Client: My target is a glucoamylase from Streptosporangiaceae, an enzyme that releases glucose from starch. The site is a set of helices and loops rich in aromatic and aliphatic side chains, with charged residues among them.

The target sequence is: MAVGPRSSRGGPGVGGPGGQGHLRKWLGSDAVDGSLLACVEPFGLYPAGHPVGEATVAEVERQLARDGGVYRYLDDTFYGGGRWLLLAGFLGWNHARAGRRAEAGRYLEWMAAQATPAGDLPEQVSDLLLAPERRQEWLDRWGPVATPLLWSHGMYLILADELGVTA

The starting minibinder is: SKRRRELFDFLIDALRRELERVERDDDEDDEDNREMIELLKMLLKLAKEVKDSDDPAAFKLALRLIKFFFAYFYIRYFRRRRRD

This is the structural model for those sequences.
């Protein structure tokens, strides 16, 4: 197995606020991980509109959101480092809870656009890979990207409900 | 609504596939895995009952449980899919 670049940021964790007032992946770094979104919703560590939560959402979006999709973190090599539907749903959910419905809607639309012809939502998409040279290794080892992924569908339903699409 | 029913159909299929995956890998000594199986079974049963219900309160309850289920298993799922 080829050894790709290891994340220099180590494993995920939730530290206290960084110098920019947002949560970060580990102490002493401004790097972020998409999993930090869960600290705002659904775990509710910070209520909607709280400055730390808002700063965390903004920084995750700034670093990790590209063309509607959201990377887990910038050193991601998993399946080549694709953009995850569930993270787009998380960002959309945070926007919807904060009253930014147009932004939330754009993430919902992006998620829907990634559906297979049968309507299945994949875990991640591969059209803007962070590390495309690392994709085949994962395909050989683990097979195709999970499709459908329960969490992609769960987040779509949650976000669709927040935006009134399920009424 | 037709949209609601359609989204629940996709959710139910995804739940079935996830349950099959988790049951295939079941280790009797993994208490967290067995808890996940039971919660997935509960959510699947609920989704099927709510899909065809005319009761809007049942739908909102199902959504609340999906959100709690998501929170409970999100950390666990992320750990399973991290390979650093």
């Amino acid at each position: 197995m080829a050894v790709g670049p290891r994340s220099s940021r180590g494993g995920p964790g939730v530290g206290g606020p960084g110098g920019q007032g947002h949560l970060r992946k580990w102490l002493g770094s401004d790097a972020v991980d998409g999993s930090l979104l869960a600290c705002v919703e659904p775990f509710g560590l910070y209520p909607a509109g709280h400055p730390v939560g808002e700063a965390t959402v903004a920084e995750v979006e700034r670093q990790l959101a590209r063309d509607g999709g959201v990377y887990r973190y910038l050193d991601d090599t998993f399946y080549g480092g694709g953009r995850w539907l569930l993270l787009a749903g998380f960002l959309g959910w945070n926007h919807a809870r904060a009253g930014r419905r147009a932004e939330a809607g754009r993430y919902l639309e992006w998620m829907a656009a990634q559906a297979t012809p049968a309507g299945d939502l994949p875990e991640q998409v591969s059209d803007l890979l962070l590390a495309p040279e690392r994709r085949q290794e994962w395909l050989d080892r683990w097979g195709p990207v999970a499709t459908p992924l329960l969490w992609s569908h769960g987040m779509y339903l949650i976000l669709a409900d927040e935006l009134g699409v399920t009424a | 609504s037709k949209r609601r029913r359609e989204l629940f159909d996709f959710l139910i299929d995804a739940l079935r596939r996830e349950l099959e995956r988790v049951e295939r890998d079941d280790d009797e000594d993994d208490e967290d895995n067995r808890e996940m199986i039971e919660l997935l079974k509960m959510l699947l049963k609920l989704a099927k009952e709510v899909k065809d219900s005319d009761d809007p309160a049942a739908f909102k309850l199902a959504l609340r449980l999906i959100k709690f289920f998501f929170a409970y298993f999100y950390i666990r799922y992320f750990r399973r899919r991290r390979r650093d």

Consultant: Every structure here, and every gain, loss or tie, is a computed estimate rather than a measurement. Each mutant is compared with the incumbent, the best design so far.

Client: What does Y74L do, in the binder's third helix?

Consultant: It ties by the score, so the starting design stays. Tyrosine rests against target S35, A38 and F90, whereas leucine keeps F90 and turns toward L86 and W151. Nearby, binder F70 trades target F90 for G154. The new packing may simply offset the old.

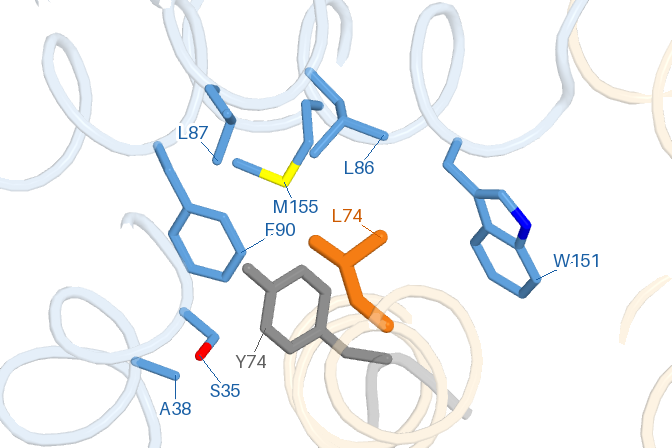
Y74L near target S35, A38, L86, F90 and W151, with the old side chain gray, the new one orange and target residues blue. In every panel, a dashed line is a polar contact in that particular model; some don't hold up in repeat predictions, and the text doesn't count them.

Client: And R82M, in the binder's tail loop?

Consultant: The score is essentially unchanged, and R82 stays. Arginine lies against target P12, while methionine only grazes target R72. Binder Y74 gains a hydrogen bond to the backbone of target G34, and binder F78 leaves target S35. The arginine seems dispensable in this setting.

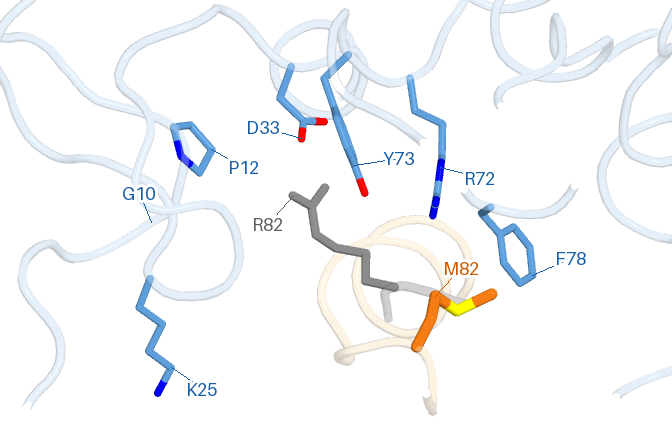
R82M with target P12, R72 and Y73.

Client: How does I66R fare, in helix 3?

Consultant: It is far inferior by the score and is dropped. Isoleucine meets target I158, and the arginine mutant cannot be placed reliably on the target. A long, charged side chain probably suits this hydrophobic contact poorly.

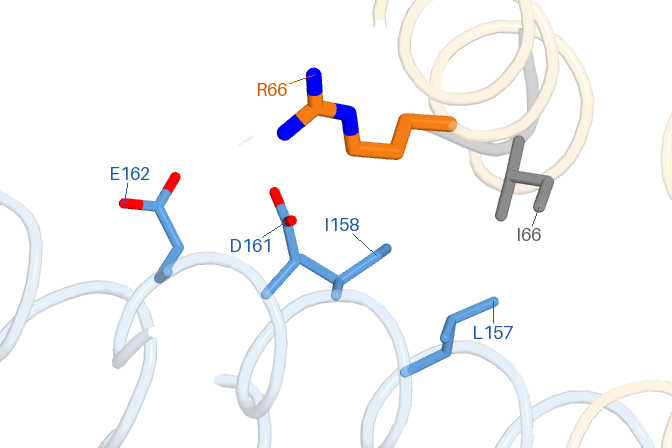
I66R laid onto the earlier design's pose, beside target L157, I158, D161 and E162.

Client: What about E18N, in helix 1?

Consultant: By the score, that mutant is far inferior, so E18 remains. Glutamate lies against target L150, and with asparagine no trustworthy arrangement emerges. The substitution removes both length and charge, but E18 has no salt bridge to the target, so its contacts don't explain so large a loss.

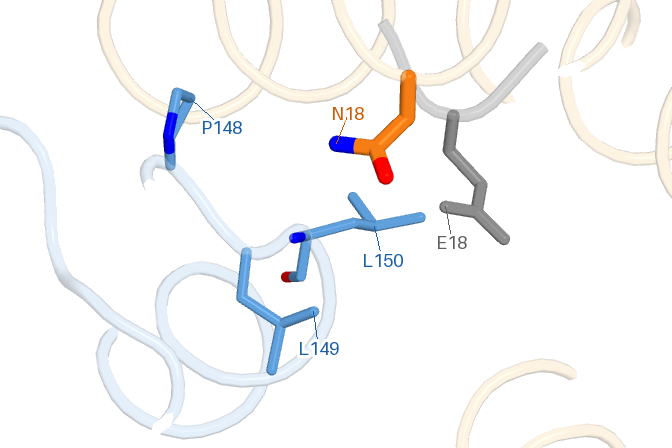
E18N beside target P148, L149 and L150.

Client: What happens when R81E reverses a charge in the tail?

Consultant: It comes out level by the score and is not kept. Arginine forms a salt bridge with target E123, leans on target F78 and W84, and hydrogen-bonds through its backbone to target R72. Glutamate instead makes a salt bridge with that R72 and a hydrogen bond to target Y73. The target offers a partner for either charge, which may explain the tie.

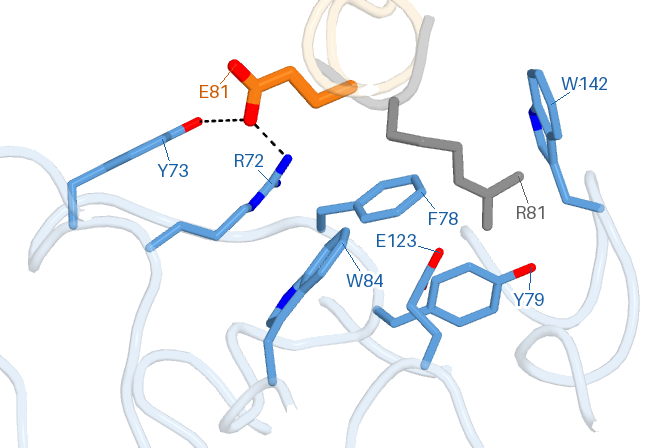
R81E among target R72, Y73, F78, W84 and E123.

Client: And L7F, in helix 1?

Consultant: It is far inferior by the score, and leucine stays. L7 nestles against target Y156 and L157, while the mutant has no dependable placement. Phenylalanine is also hydrophobic, so the likelier trouble is its bulky, rigid ring.

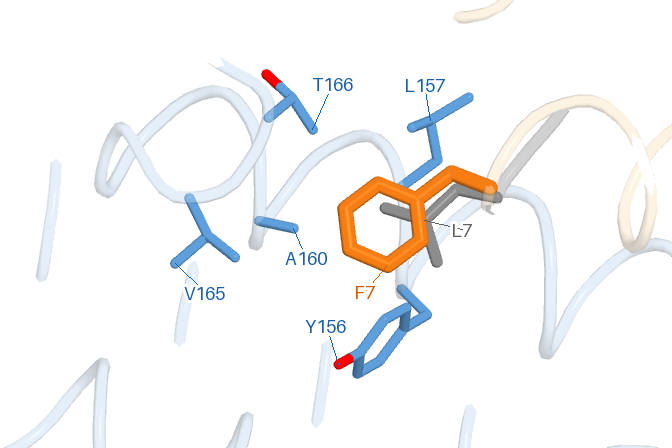
L7F near target Y156, L157 and T166.

Client: What does R83E do, near the binder's C-terminus?

Consultant: The score rates it about equal, so the incumbent holds. Arginine lies along target F78, W138 and W142, whereas glutamate just brushes W138. Binder R81 picks up W142 and binder Y74 reaches target L86, perhaps compensating, although binder S1 loses its hydrogen bond to the backbone of target T166.

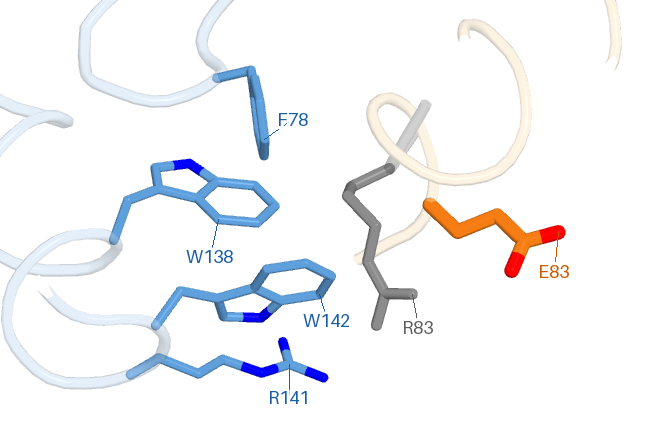
R83E with target F78, W138, R141 and W142.

Client: How about F10S, in helix 1?

Consultant: That one is inferior by the score and is set aside. Phenylalanine covers target G119 and H153, but serine scarcely reaches H153. Binder F8 and L11 also lose touch with target L157 and H153, respectively. A small polar residue apparently cannot replace the ring in seating this helix.

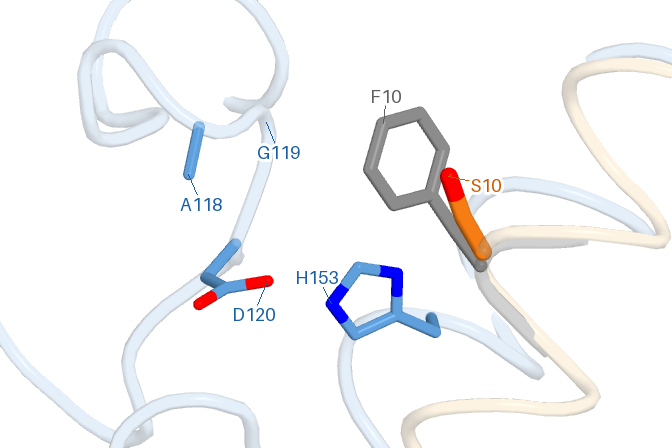
F10S beside target G119 and H153.

Client: What comes of F78M, in the binder's third helix?

Consultant: It is superior by the score and becomes the incumbent. Phenylalanine contacts target S35 and L87, while methionine reaches target R72 and W84. Binder F70 moves from target F90 to G154 and I158, and binder R82 gains a hydrogen bond to target Y73, though binder K60 loses its salt bridge with target D161. A flexible hydrophobic chain plausibly fits here better than a rigid ring.

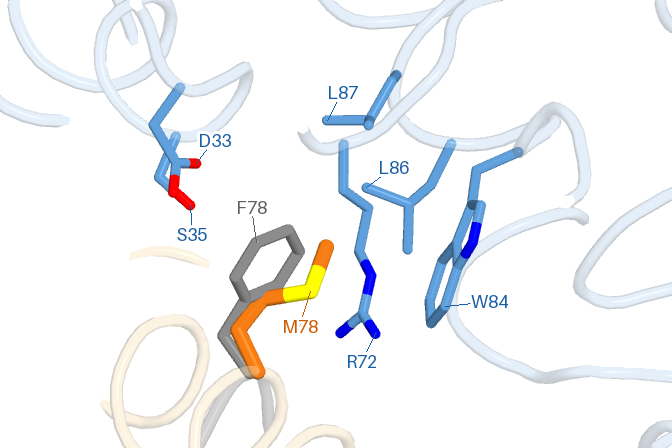
F78M among target S35, R72, W84 and L87.

Client: With M78 in place, what does R82M do?

Consultant: Here it is inferior by the score, so arginine stays. In this incumbent, R82 forms a salt bridge with target D33 and both touches and hydrogen-bonds to target Y73, despite the like charge of target K25 nearby. Methionine only skims target R72 and Y73, and binder R81 loses its backbone hydrogen bond to R72. The lost polar contacts seem to outweigh gains elsewhere, including the restored bridge from binder K60 to target D161.

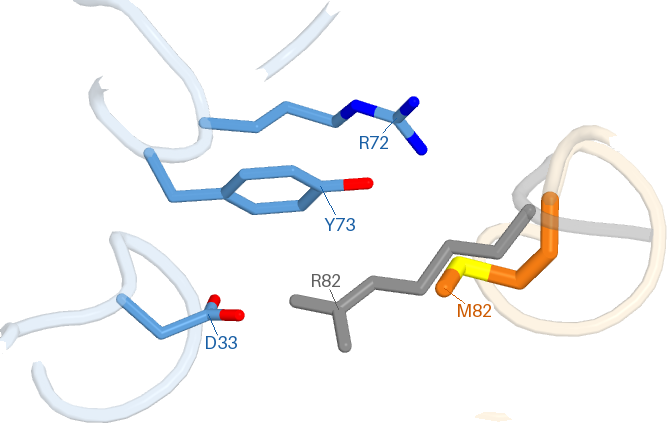
R82M with target D33, R72 and Y73.

Client: And Y74Q, in helix 3?

Consultant: By the score it is superior, and Q74 joins M78 in the incumbent. Tyrosine contacts target S35, A38 and F90, with a hydrogen bond to S35. Glutamine sits among target L86, F90, W151 and M155, and the binder shifts on the target. Binder R4 gains a salt bridge with target D161, while binder R3 and L7 leave target Y156. Leucine reaches similar neighbors without a gain, albeit before F78M, so the benefit may involve the overall repositioning as well as local fit.

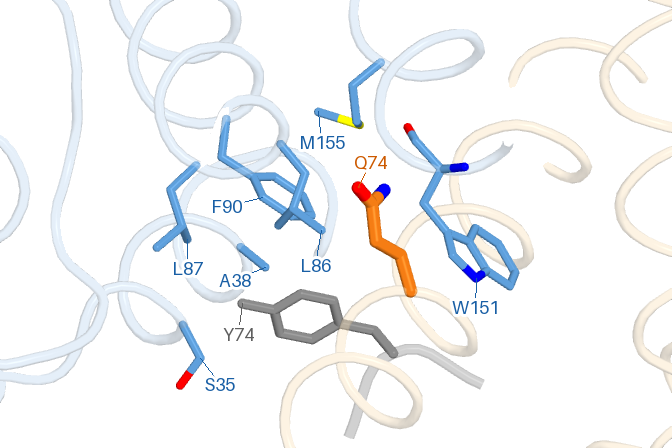
Y74Q among target S35, A38, L86, F90, W151 and M155.

Client: What about K60R, earlier in that helix?

Consultant: It is neutral by the score, and lysine is retained. Neither side chain holds a lasting contact with the target in this arrangement, so exchanging one positive residue for another probably matters little.

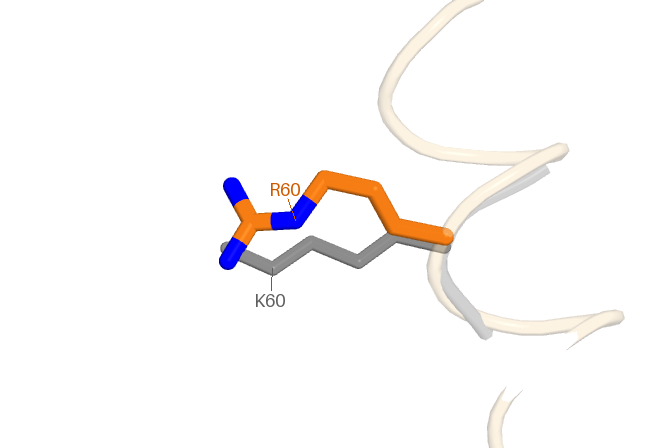
K60R, with no target residue close enough to be drawn.

Client: How does L7Y do, in helix 1?

Consultant: The mutant is far inferior by the score and is discarded. Leucine now fits against target L157, I158 and D161. Tyrosine keeps L157 but exchanges the others for T166, and binder R4 stops packing against D161. New contacts, including a hydrogen bond from binder Q74 to the backbone of target W151, do not rescue it. Together with L7F, this suggests that an aromatic ring fits poorly here.

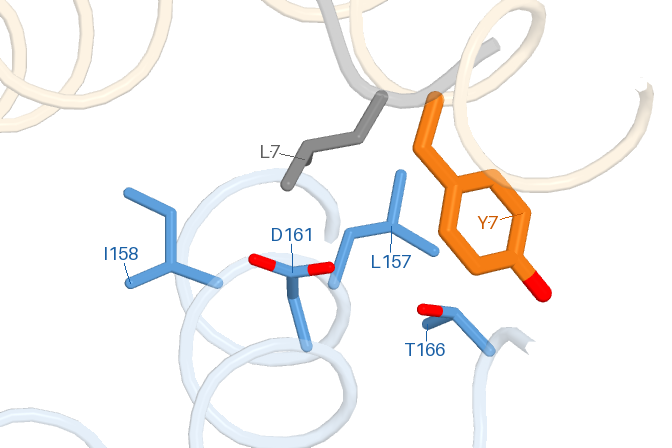
L7Y beside target L157, I158, D161 and T166.

Client: And E18H, further along that helix?

Consultant: It is far inferior by the score, leaving the incumbent in place. Glutamate now rests against target W151, and the histidine mutant yields no convincing complex. Both histidine and asparagine remove the negative charge and alter the shape, but the contacts don't reveal which matters.

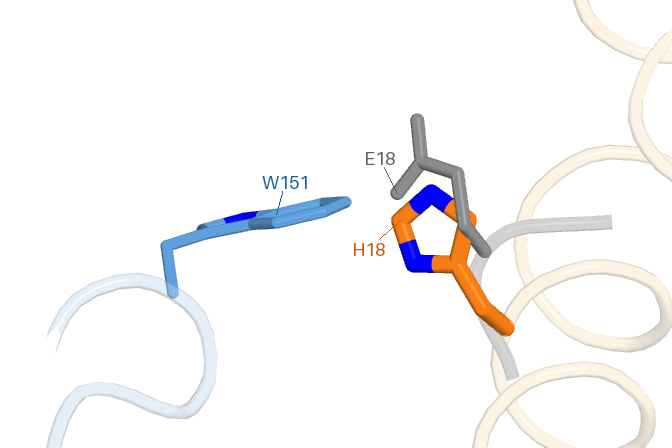
E18H laid onto the earlier design's pose, beside target W151.

Client: What does R82M do alongside both Q74 and M78?

Consultant: It is on a par by the score and is not adopted. Arginine now only grazes target R72 and Y73, while methionine settles against target F78 and W138. This substitution appears costly only when arginine has polar partners to lose.

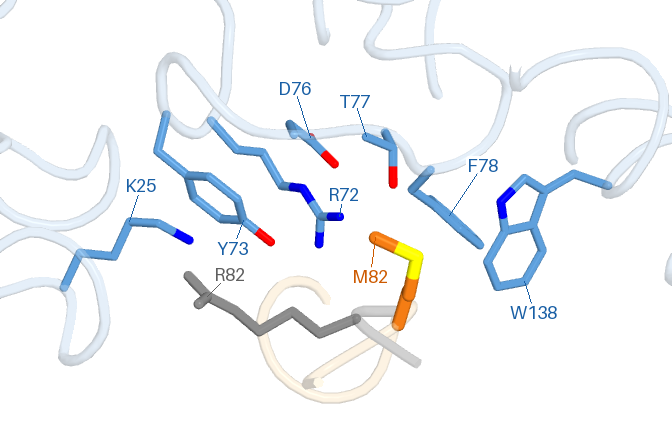
R82M with target R72, Y73, F78 and W138.

Client: Which design is best overall?

Consultant: The one carrying F78M and Y74Q. It is far superior to the start by the score, and its interface is predicted with confidence.

Its sequence is: SKRRRELFDFLIDALRRELERVERDDDEDDEDNREMIELLKMLLKLAKEVKDSDDPAAFKLALRLIKFFFAYFQIRYMRRRRRD

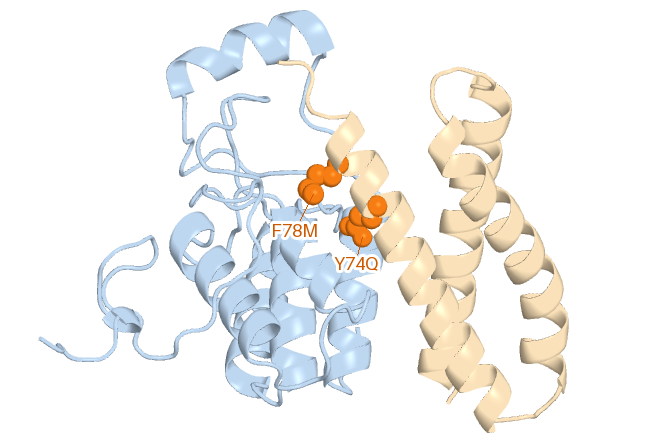
The final complex, with the target pale blue, the binder pale orange and the side chains changed by Y74Q and F78M as orange spheres.

Client: So what does this target want from a binder?

Consultant: The predictions favor a largely hydrophobic face with charged partners at its edges. On binder helix 3, they favor glutamine at 74, among target L86, F90, W151 and M155, and flexible methionine at 78, against target R72 and W84. Binder F70, F73 and Y77 surround target W151, though no substitution tests them. On helix 1, they favor leucine at 7, a large hydrophobic residue such as phenylalanine at 10, and glutamate at 18.

Modelled salt bridges join binder R4 and K67 to target D161, and binder R81 to target E123, although position 81 tolerates reversal in the starting design. Binder positions 60 and 83 accept the changes tried, while the value of R82 depends on its surroundings. For predicted binding, avoid aromatic rings at 7, serine at 10, asparagine or histidine at 18, and arginine at 66.